# Fitting a helical minibinder to a MerR-type domain protein

This site asks a binder to cover hydrophobic surface while accommodating the polar groups scattered through it. On the target, an HTH merR-type domain-containing protein, one helix displays leucine and methionine alongside glutamine and histidine, with charged side chains toward either end.

Target sequence: MIQRFIELGTGYSDIYELIEIGRSNQNRILRLLALHTEMEGKQVISPVIVLQPAQPGNFQPLYICREGIPSPRLKPNKRYGLFEELAKELGKSIIELEVKPSNLYSEKELYFQHLIGILRMNKYLPPMS

Starting binder, 63 residues: SDEREELLEMVRRFARVELDYLLRKIRNGEKLSEDDEEYMRFLIKVIRIAERELAEIRRRRNQ

Folding the sequences together gives this model.
């Protein structure tokens, strides 16, 4: 089974779209992730929703808003609050990880492979099978 | 810089491990799914990009 990131935008409406994907697919949600990084001196989070494949043999989708939420560690913010509210509705915790910022990678393929590697190493994605 | 080179090597090695897994399935007579074939193409692309950029970093260091 392979994983595929599905990138949404980083605007306010894109965060709402991520939340709606989670609500519309509640029975398929495996994990909620907050990928913490620092980009250009700012602490930011990439929220991720990991779903089960739509059917056996299909890829495992990981919906992401790349570096689209300010970190709540210094100041609470509404975007992160929406993600927390989703987690509460689902009875799931948000798994938090530190990752490198995307601007260290010249191409998004390198960046997404970095993320997959971190997630498998931490056992938040299954090994290849 | 040294950090970027290190990150590229980690990504390259990880992508190679996963590609070797898929190649081993083929050698054992297993048929890859369409998604596995797509992932194999993605891994080959990742490795090529990482190798190109590593070579660039090393070439600039030798100037």
């Amino acid at each position: 089974m392979i994983q595929r990131f599905i990138e949404l935008g980083t605007g306010y409406s894109d965060i709402y779209e991520l939340i709606e994907i989670g609500r519309s697919n509640q029975n398929r949600i495996l994990r909620l992730l907050a990928l913490h990084t620092e980009m250009e001196g700012k602490q930011v989070i990439s929220p991720v929703i990991v779903l089960q494949p739509a059917q056996p043999g299909n890829f495992q989708p990981l919906y992401i808003c790349r570096e689209g939420i300010p970190s709540p560690r210094l100041k609470p913010n509404k975007r992160y609050g929406l993600f927390e509210e989703l987690a509460k509705e689902l009875g799931k915790s948000i798994i938090e990880l530190e990752v490198k910022p995307s601007n260290l990678y010249s191409e998004k393929e390198l960046y997404f492979q970095h993320l997959i590697g971190i997630l498998r190493m931490n056992k938040y994605l299954p090994p290849m099978s | 810089s040294d950090e970027r080179e290190e990150l590229l090597e980690m990504v390259r090695r990880f992508a190679r491990v996963e590609l070797d897994y898929l190649l081993r399935k083929i050698r054992n007579g297993e048929k890859l799914s369409e998604d596995d074939e797509e992932y194999m193409r993605f891994l080959i692309k990742v490795i090529r990009i990482a190798e190109r950029e590593l070579a660039e970093i090393r070439r600039r260091r030798n100037q």

The binder laid two helices against this surface. Each round applied one or more swaps to the current lead, the best binder so far. All structures and outcomes here are computed predictions, untested by experiment.

## Round 1: Leu7→Tyr

The Leu7→Tyr change seemed to hurt predicted binding badly. On the first helix, leucine had nestled against target Lys100, Leu104 and Tyr105, whereas the variant could not be placed reliably. The ring was probably too bulky for that space.

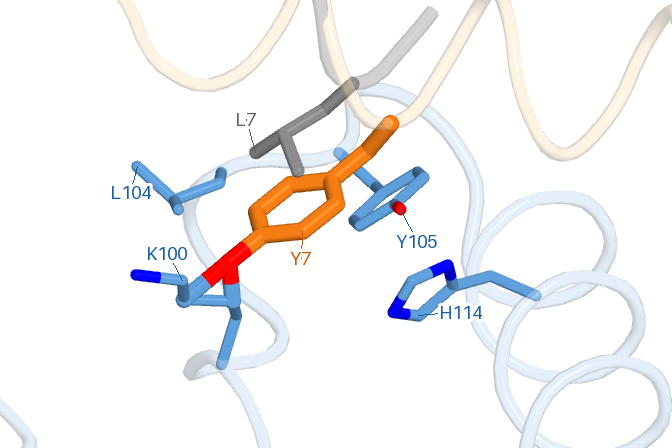
Leu7→Tyr, with the old side chain gray, the new one orange, and target Lys100, Leu104, Tyr105 and His114 blue. Each close-up shows one of several predicted models, with close polar atoms joined by dashes; some don't hold up in repeat predictions, and the text doesn't count them.

## Round 2: Val46→Leu

With Val46→Leu swapped in, the design ended up a far weaker binder in the prediction. This second-helix valine had rested on target Glu109 and Gln113. Leucine left no dependable binding mode, perhaps because its extra reach held the helices apart.

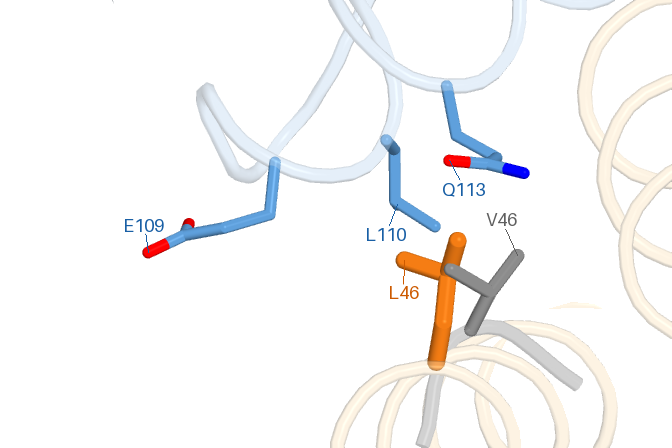
Val46→Leu beside target Glu109, Leu110 and Gln113.

## Round 3: Asp35→Ser/Asp36→Glu/Arg52→Ala

For this binder, Asp35→Ser/Asp36→Glu/Arg52→Ala was predicted to be binding-neutral. On the second helix, Ser35 gave up a hydrogen bond to the target's Phe59 backbone, position 36 still grazed target Ile2, and Ala52 lost a salt bridge to target Glu107. New first-helix packing against target His114 and Met121 may have compensated. The swaps were not kept.

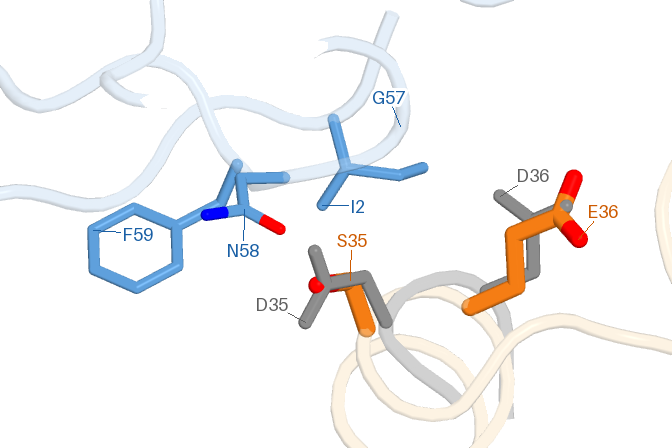
Asp35→Ser/Asp36→Glu near target Ile2, Gly57, Asn58 and Phe59.

## Round 4: Glu3→Ile/Glu18→Arg/Arg52→Pro

The Glu3→Ile/Glu18→Arg/Arg52→Pro change appeared to damage modelled binding severely. The original residues had formed salt bridges with target Lys100, Arg120 and Glu107, respectively, and no convincing complex remained. Repulsion between arginines and a proline-distorted helix are both plausible causes.

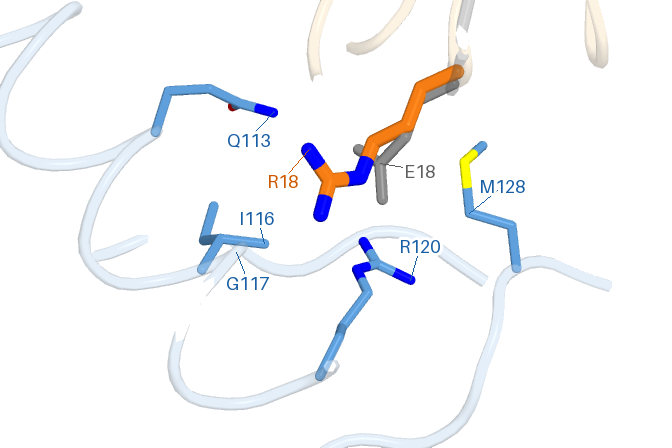
Glu18→Arg laid onto the earlier pose, near target Gln113, Arg120 and Met128.

## Round 5: Leu8→Phe/Asp35→Asn/Val46→Leu

Swapping in Leu8→Phe/Asp35→Asn/Val46→Leu gave a much weaker predicted binder, with no settled placement. Binder Leu8 had only brushed target Leu110, while Asp35 had held the target loop at Phe59. Val46→Leu had been very damaging alone and could account for the loss.

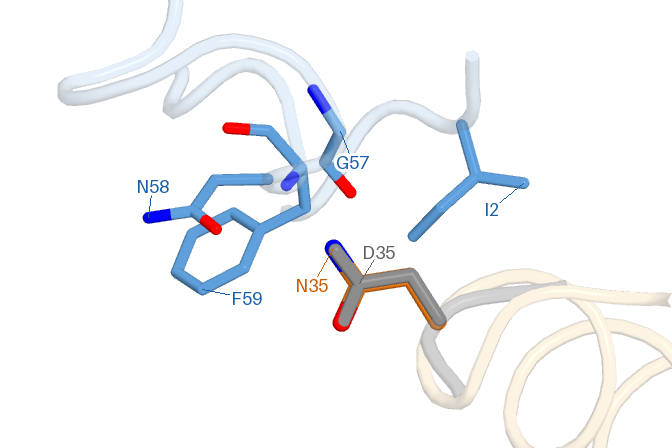
Asp35→Asn laid onto the earlier pose, near target Ile2, Asn58 and Phe59.

## Round 6: Val11→Gln

Val11→Gln greatly hindered computed binding. Valine had sat on the first helix among target Leu110, Gln113 and His114, and the variant docked without confidence. A longer, polar side chain was presumably costly to bury there.

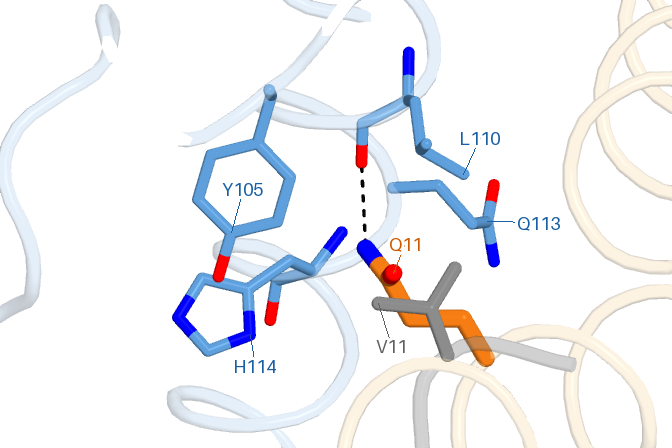
Val11→Gln among target Tyr105, Leu110, Gln113 and His114.

## Round 7: Met10→Glu/Phe14→Asn/Glu53→Lys

The Met10→Glu/Phe14→Asn/Glu53→Lys change looked very harmful in the prediction, leaving the binder's position uncertain. Met10 had made no steady contact, Phe14 had covered target Gln113, Ile116 and Gly117, and Glu53 had hydrogen-bonded to target Ser106. Losing the aromatic cover is a likely cause, though it was not isolated.

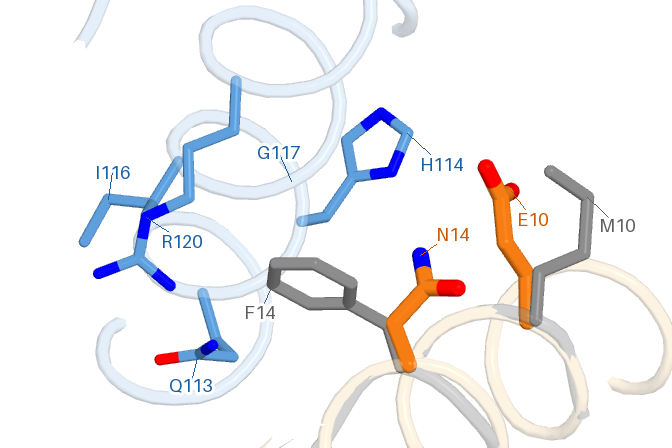
Met10→Glu/Phe14→Asn facing target Gln113, His114, Ile116 and Gly117.

## Round 8: Arg4→Tyr/Leu43→Tyr/Glu53→Asp

With Arg4→Tyr/Leu43→Tyr/Glu53→Asp, the design ended up a far stronger predicted binder and became the current lead. Binder Arg4 had merely skimmed target Leu104; tyrosine packed against both Leu104 and Tyr105 and hydrogen-bonded to the target's Ser106 backbone. A ring bearing a hydroxyl seems well suited to that mixed patch.

On the second helix, Tyr43 turned a glancing contact with target Gln113 into packing, and Asp53 kept the bond to target Ser106. Binder Phe14 also traded target Ile116 for His114 and Met121. This round alone could not apportion the credit.

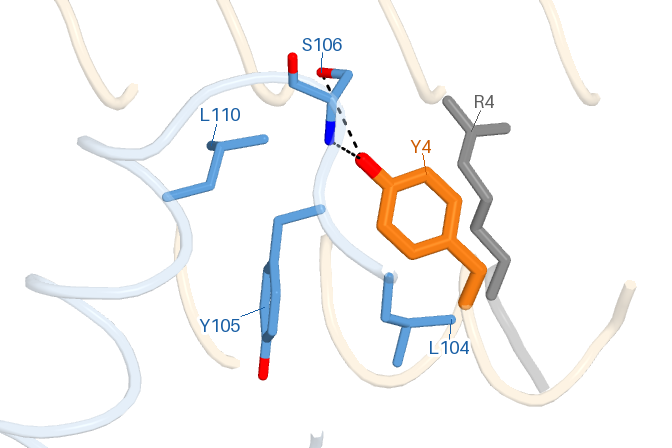
Arg4→Tyr beside target Leu104, Tyr105, Ser106 and Leu110.

## Round 9: Phe14→Gln/Ala15→Tyr/Tyr39→Leu

For this binder, Phe14→Gln/Ala15→Tyr/Tyr39→Leu sharply hindered predicted binding, and no trustworthy complex emerged. Phe14 had covered target His114, Gly117 and Met121, Ala15 had abutted target Gln113, and Tyr39 had lain on target Ile2, Arg4 and Phe59. Either lost aromatic packing or crowding at position 15 could explain it.

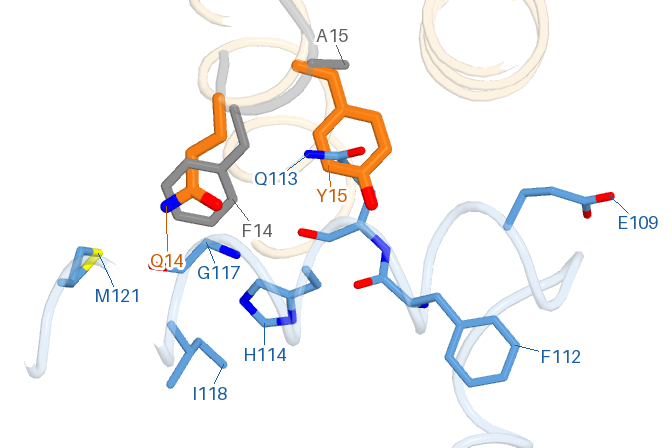
Phe14→Gln/Ala15→Tyr laid onto the earlier pose, near target Gln113, His114, Gly117 and Met121.

## Round 10: Ala15→Asp/Tyr39→Glu/Ala50→Val

The Ala15→Asp/Tyr39→Glu/Ala50→Val change seemed to hurt greatly, with no reliable docking predicted. Two packing residues became carboxylates, which are expensive to strip of water. Ala50 had only grazed target Leu110, and valine's share in the loss is unknown.

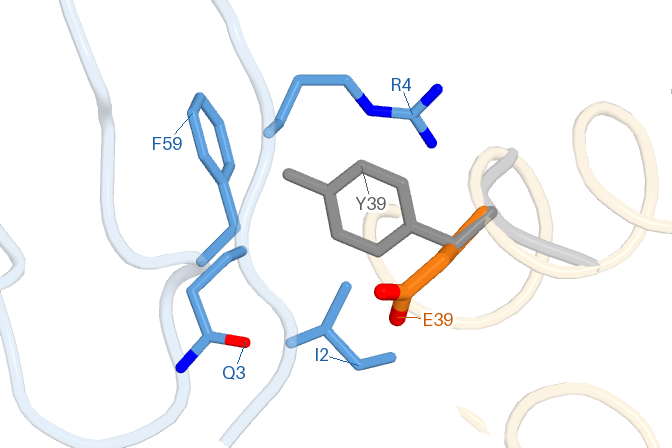
Tyr39→Glu laid onto the earlier pose, near target Ile2, Gln3, Arg4 and Phe59.

## Round 11: Tyr4→Arg

Swapping in Tyr4→Arg left a weaker binder by prediction. Packing on target Leu104 and Tyr105 and the bond to the Ser106 backbone gave way to a faint touch on Leu104. This reversal isolated binder Tyr4 as a contributor to the earlier gain, and the tyrosine stayed.

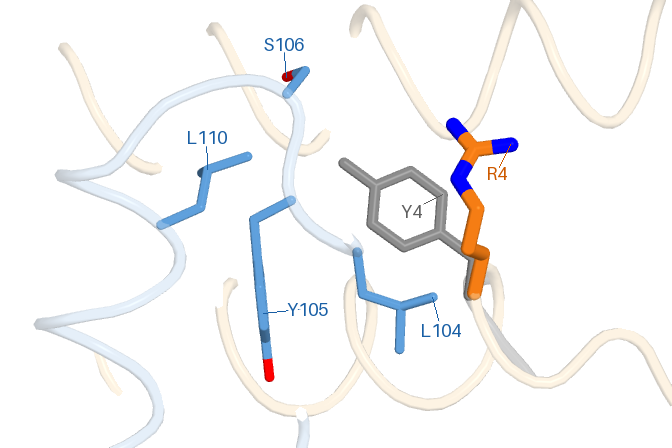
Tyr4→Arg beside target Leu104, Tyr105 and Ser106.

## Round 12: Tyr21→His

Tyr21→His was computed to be binding-neutral and was not adopted. Late in the first helix, histidine still leaned on target Met128 but lost tyrosine's packing and backbone hydrogen bond with target Ser129. Those terminal contacts apparently mattered little.

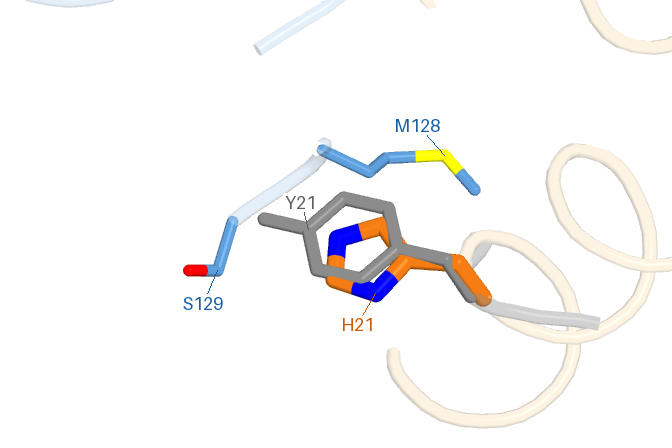
Tyr21→His next to target Met128 and Ser129.

## Round 13: Tyr39→Trp

The Tyr39→Trp change appeared to hurt modelled binding. From the second helix, tryptophan still reached target Ile2 and Arg4 but lost Phe59. The larger ring may fit less well, though that lost contact is only a partial explanation.

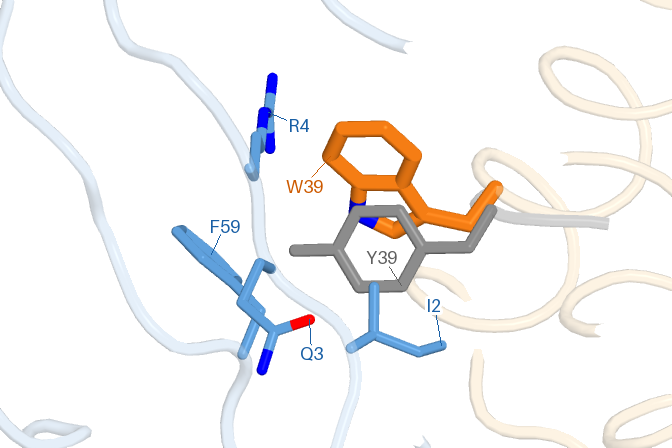
Tyr39→Trp against target Ile2, Gln3, Arg4 and Phe59.

## Round 14: Glu18→Leu/Asp35→Ala/Tyr39→Leu

With Glu18→Leu/Asp35→Ala/Tyr39→Leu, predicted binding ended up far weaker and the placement unresolved. Leucine could not reproduce Glu18's hydrogen bond to target Gln113 or its salt bridge to target Arg120. Losing the Tyr39 ring may also have mattered, whereas Asp35 had been only lightly engaged.

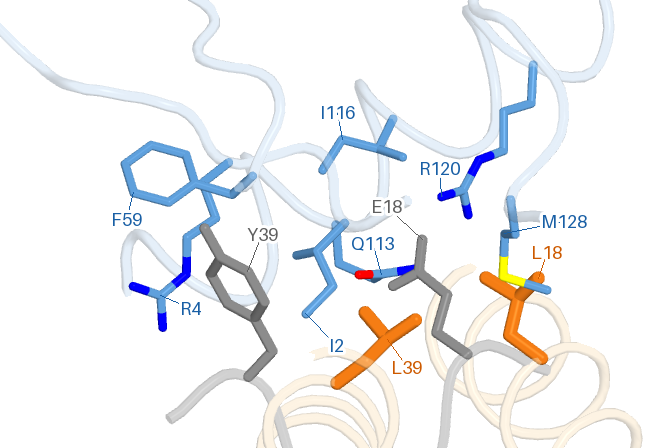
Glu18→Leu/Tyr39→Leu with target Ile2, Arg4, Phe59, Gln113 and Arg120.

## Round 15: Val11→Met/Phe14→Leu/Glu18→Asp

For this binder, Val11→Met/Phe14→Leu/Glu18→Asp strongly hindered computed binding. Met11 exchanged target Gln113 for Tyr105, Leu14 lost the ring's packing on target His114, Gly117 and Met121, and Asp18 kept the bridge to target Arg120 without bonding to Gln113. Binder Ala15 lost its packing too, suggesting a poorly seated first helix.

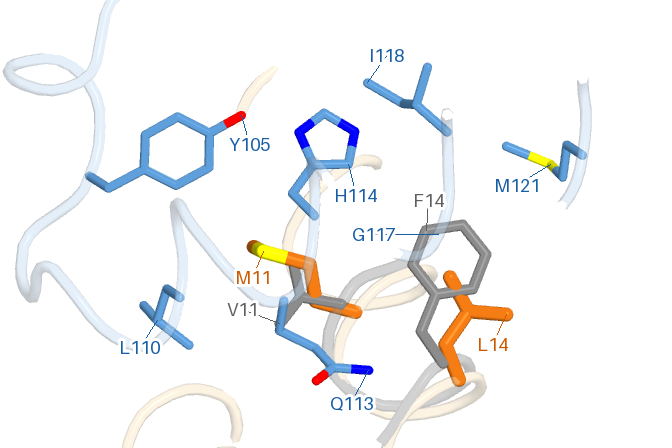
Val11→Met/Phe14→Leu along target Tyr105, Leu110, Gln113, His114, Gly117 and Met121.

## Round 16: Glu18→Asp

The Glu18→Asp change alone seemed to help predicted binding greatly, and this variant became the current lead. Aspartate preserved the hydrogen bond to target Gln113, the salt bridge to Arg120 and the packing on Met128. Such similar contacts do not explain the gain, although a shorter side chain may sacrifice less freedom on binding. The previous round's loss therefore probably involved position 11, 14 or both.

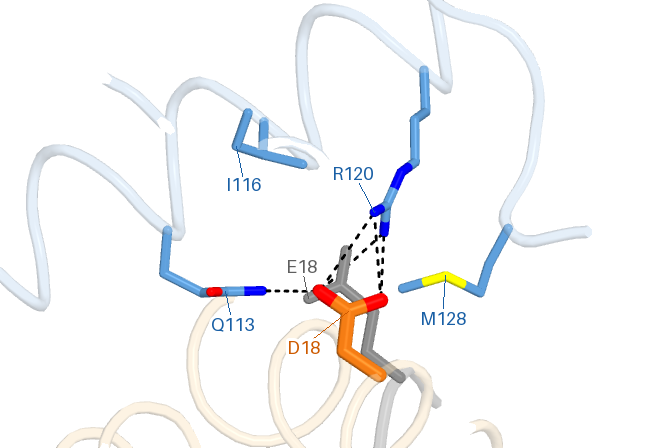
Glu18→Asp among target Gln113, Ile116, Arg120 and Met128.

## Round 17: Asp18→Ser/Glu38→Asp/Arg52→Leu

Swapping in Asp18→Ser/Glu38→Asp/Arg52→Leu produced a much weaker predicted binder with no clear docking. The replaced residues had paired with target Arg120, Arg4 and Glu107, respectively. Removing two charges and shortening the third side chain plausibly undid these salt bridges.

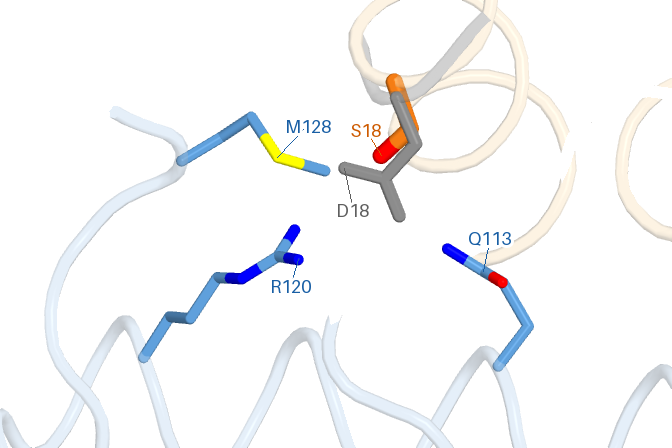
Asp18→Ser laid onto the earlier pose, near target Gln113, Arg120 and Met128.

## Round 18: Ile49→Leu

Ile49→Leu was binding-neutral in the prediction, so isoleucine stayed. Both isomers packed from the second helix against target Glu107 and Leu110, suggesting some tolerance for differently branched hydrophobic residues.

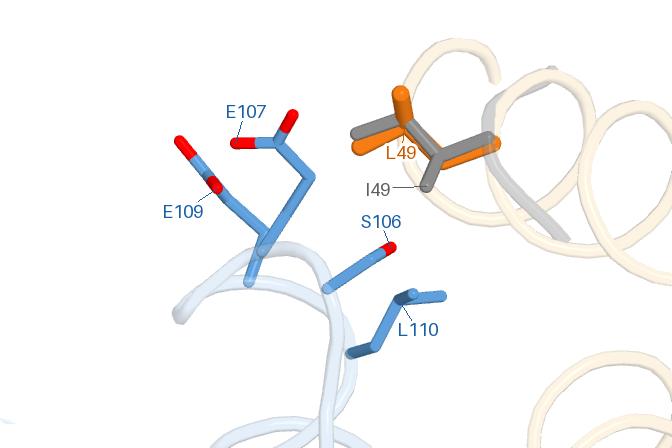
Ile49→Leu beside target Ser106, Glu107, Glu109 and Leu110.

## Round 19: Val11→Ser

The Val11→Ser change seemed to hurt computed binding. Serine kept contact with target Leu110 and hydrogen-bonded to its backbone, but lost valine's packing on target Gln113 and His114. The new bond apparently could not repay the missing nonpolar contact.

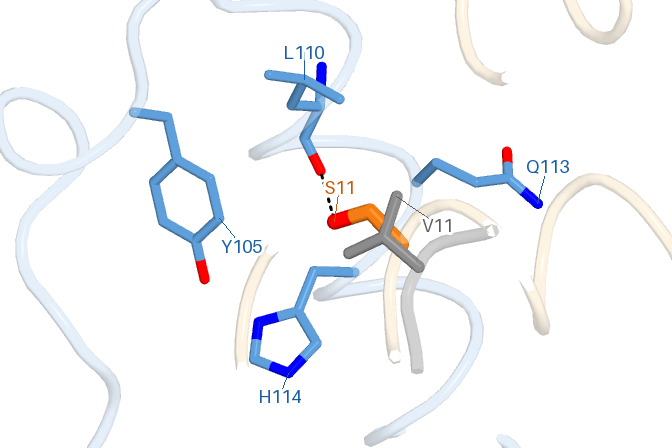
Val11→Ser among target Tyr105, Leu110, Gln113 and His114.

## What this target wants

The best design carried Arg4→Tyr/Glu18→Asp/Leu43→Tyr/Glu53→Asp and was predicted to bind far better than the start, with a confidently modelled interface.

Final sequence: SDEYEELLEMVRRFARVDLDYLLRKIRNGEKLSEDDEEYMRFYIKVIRIAERDLAEIRRRRNQ

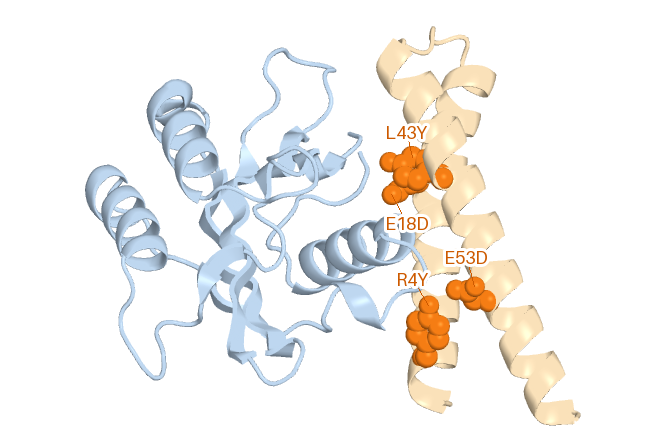
The final complex, with the target pale blue, the binder pale orange and side chains that differ from the start as orange spheres.

On the binder's first helix, the predictions favor tyrosine at 4 against target Leu104 through Ser106, leucine at 7, and compact, nonpolar valine at 11. They also favor a short carboxylate at 18, linking target Gln113 and Arg120. Phenylalanine at 14 appears to suit the flat surface over target Gly117, though it was only replaced alongside other swaps.

On the second helix, they favor valine over leucine at 46 and tyrosine over tryptophan at 39. Tyr43 and Asp53 belong to the best design, but neither was tested alone. Binder positions 21 and 49 tolerated conservative swaps.

The predictions argue against extra bulk at 7 or 46, polar residues at 11, and disturbing several salt bridges together when the acid at 18 is among the losses.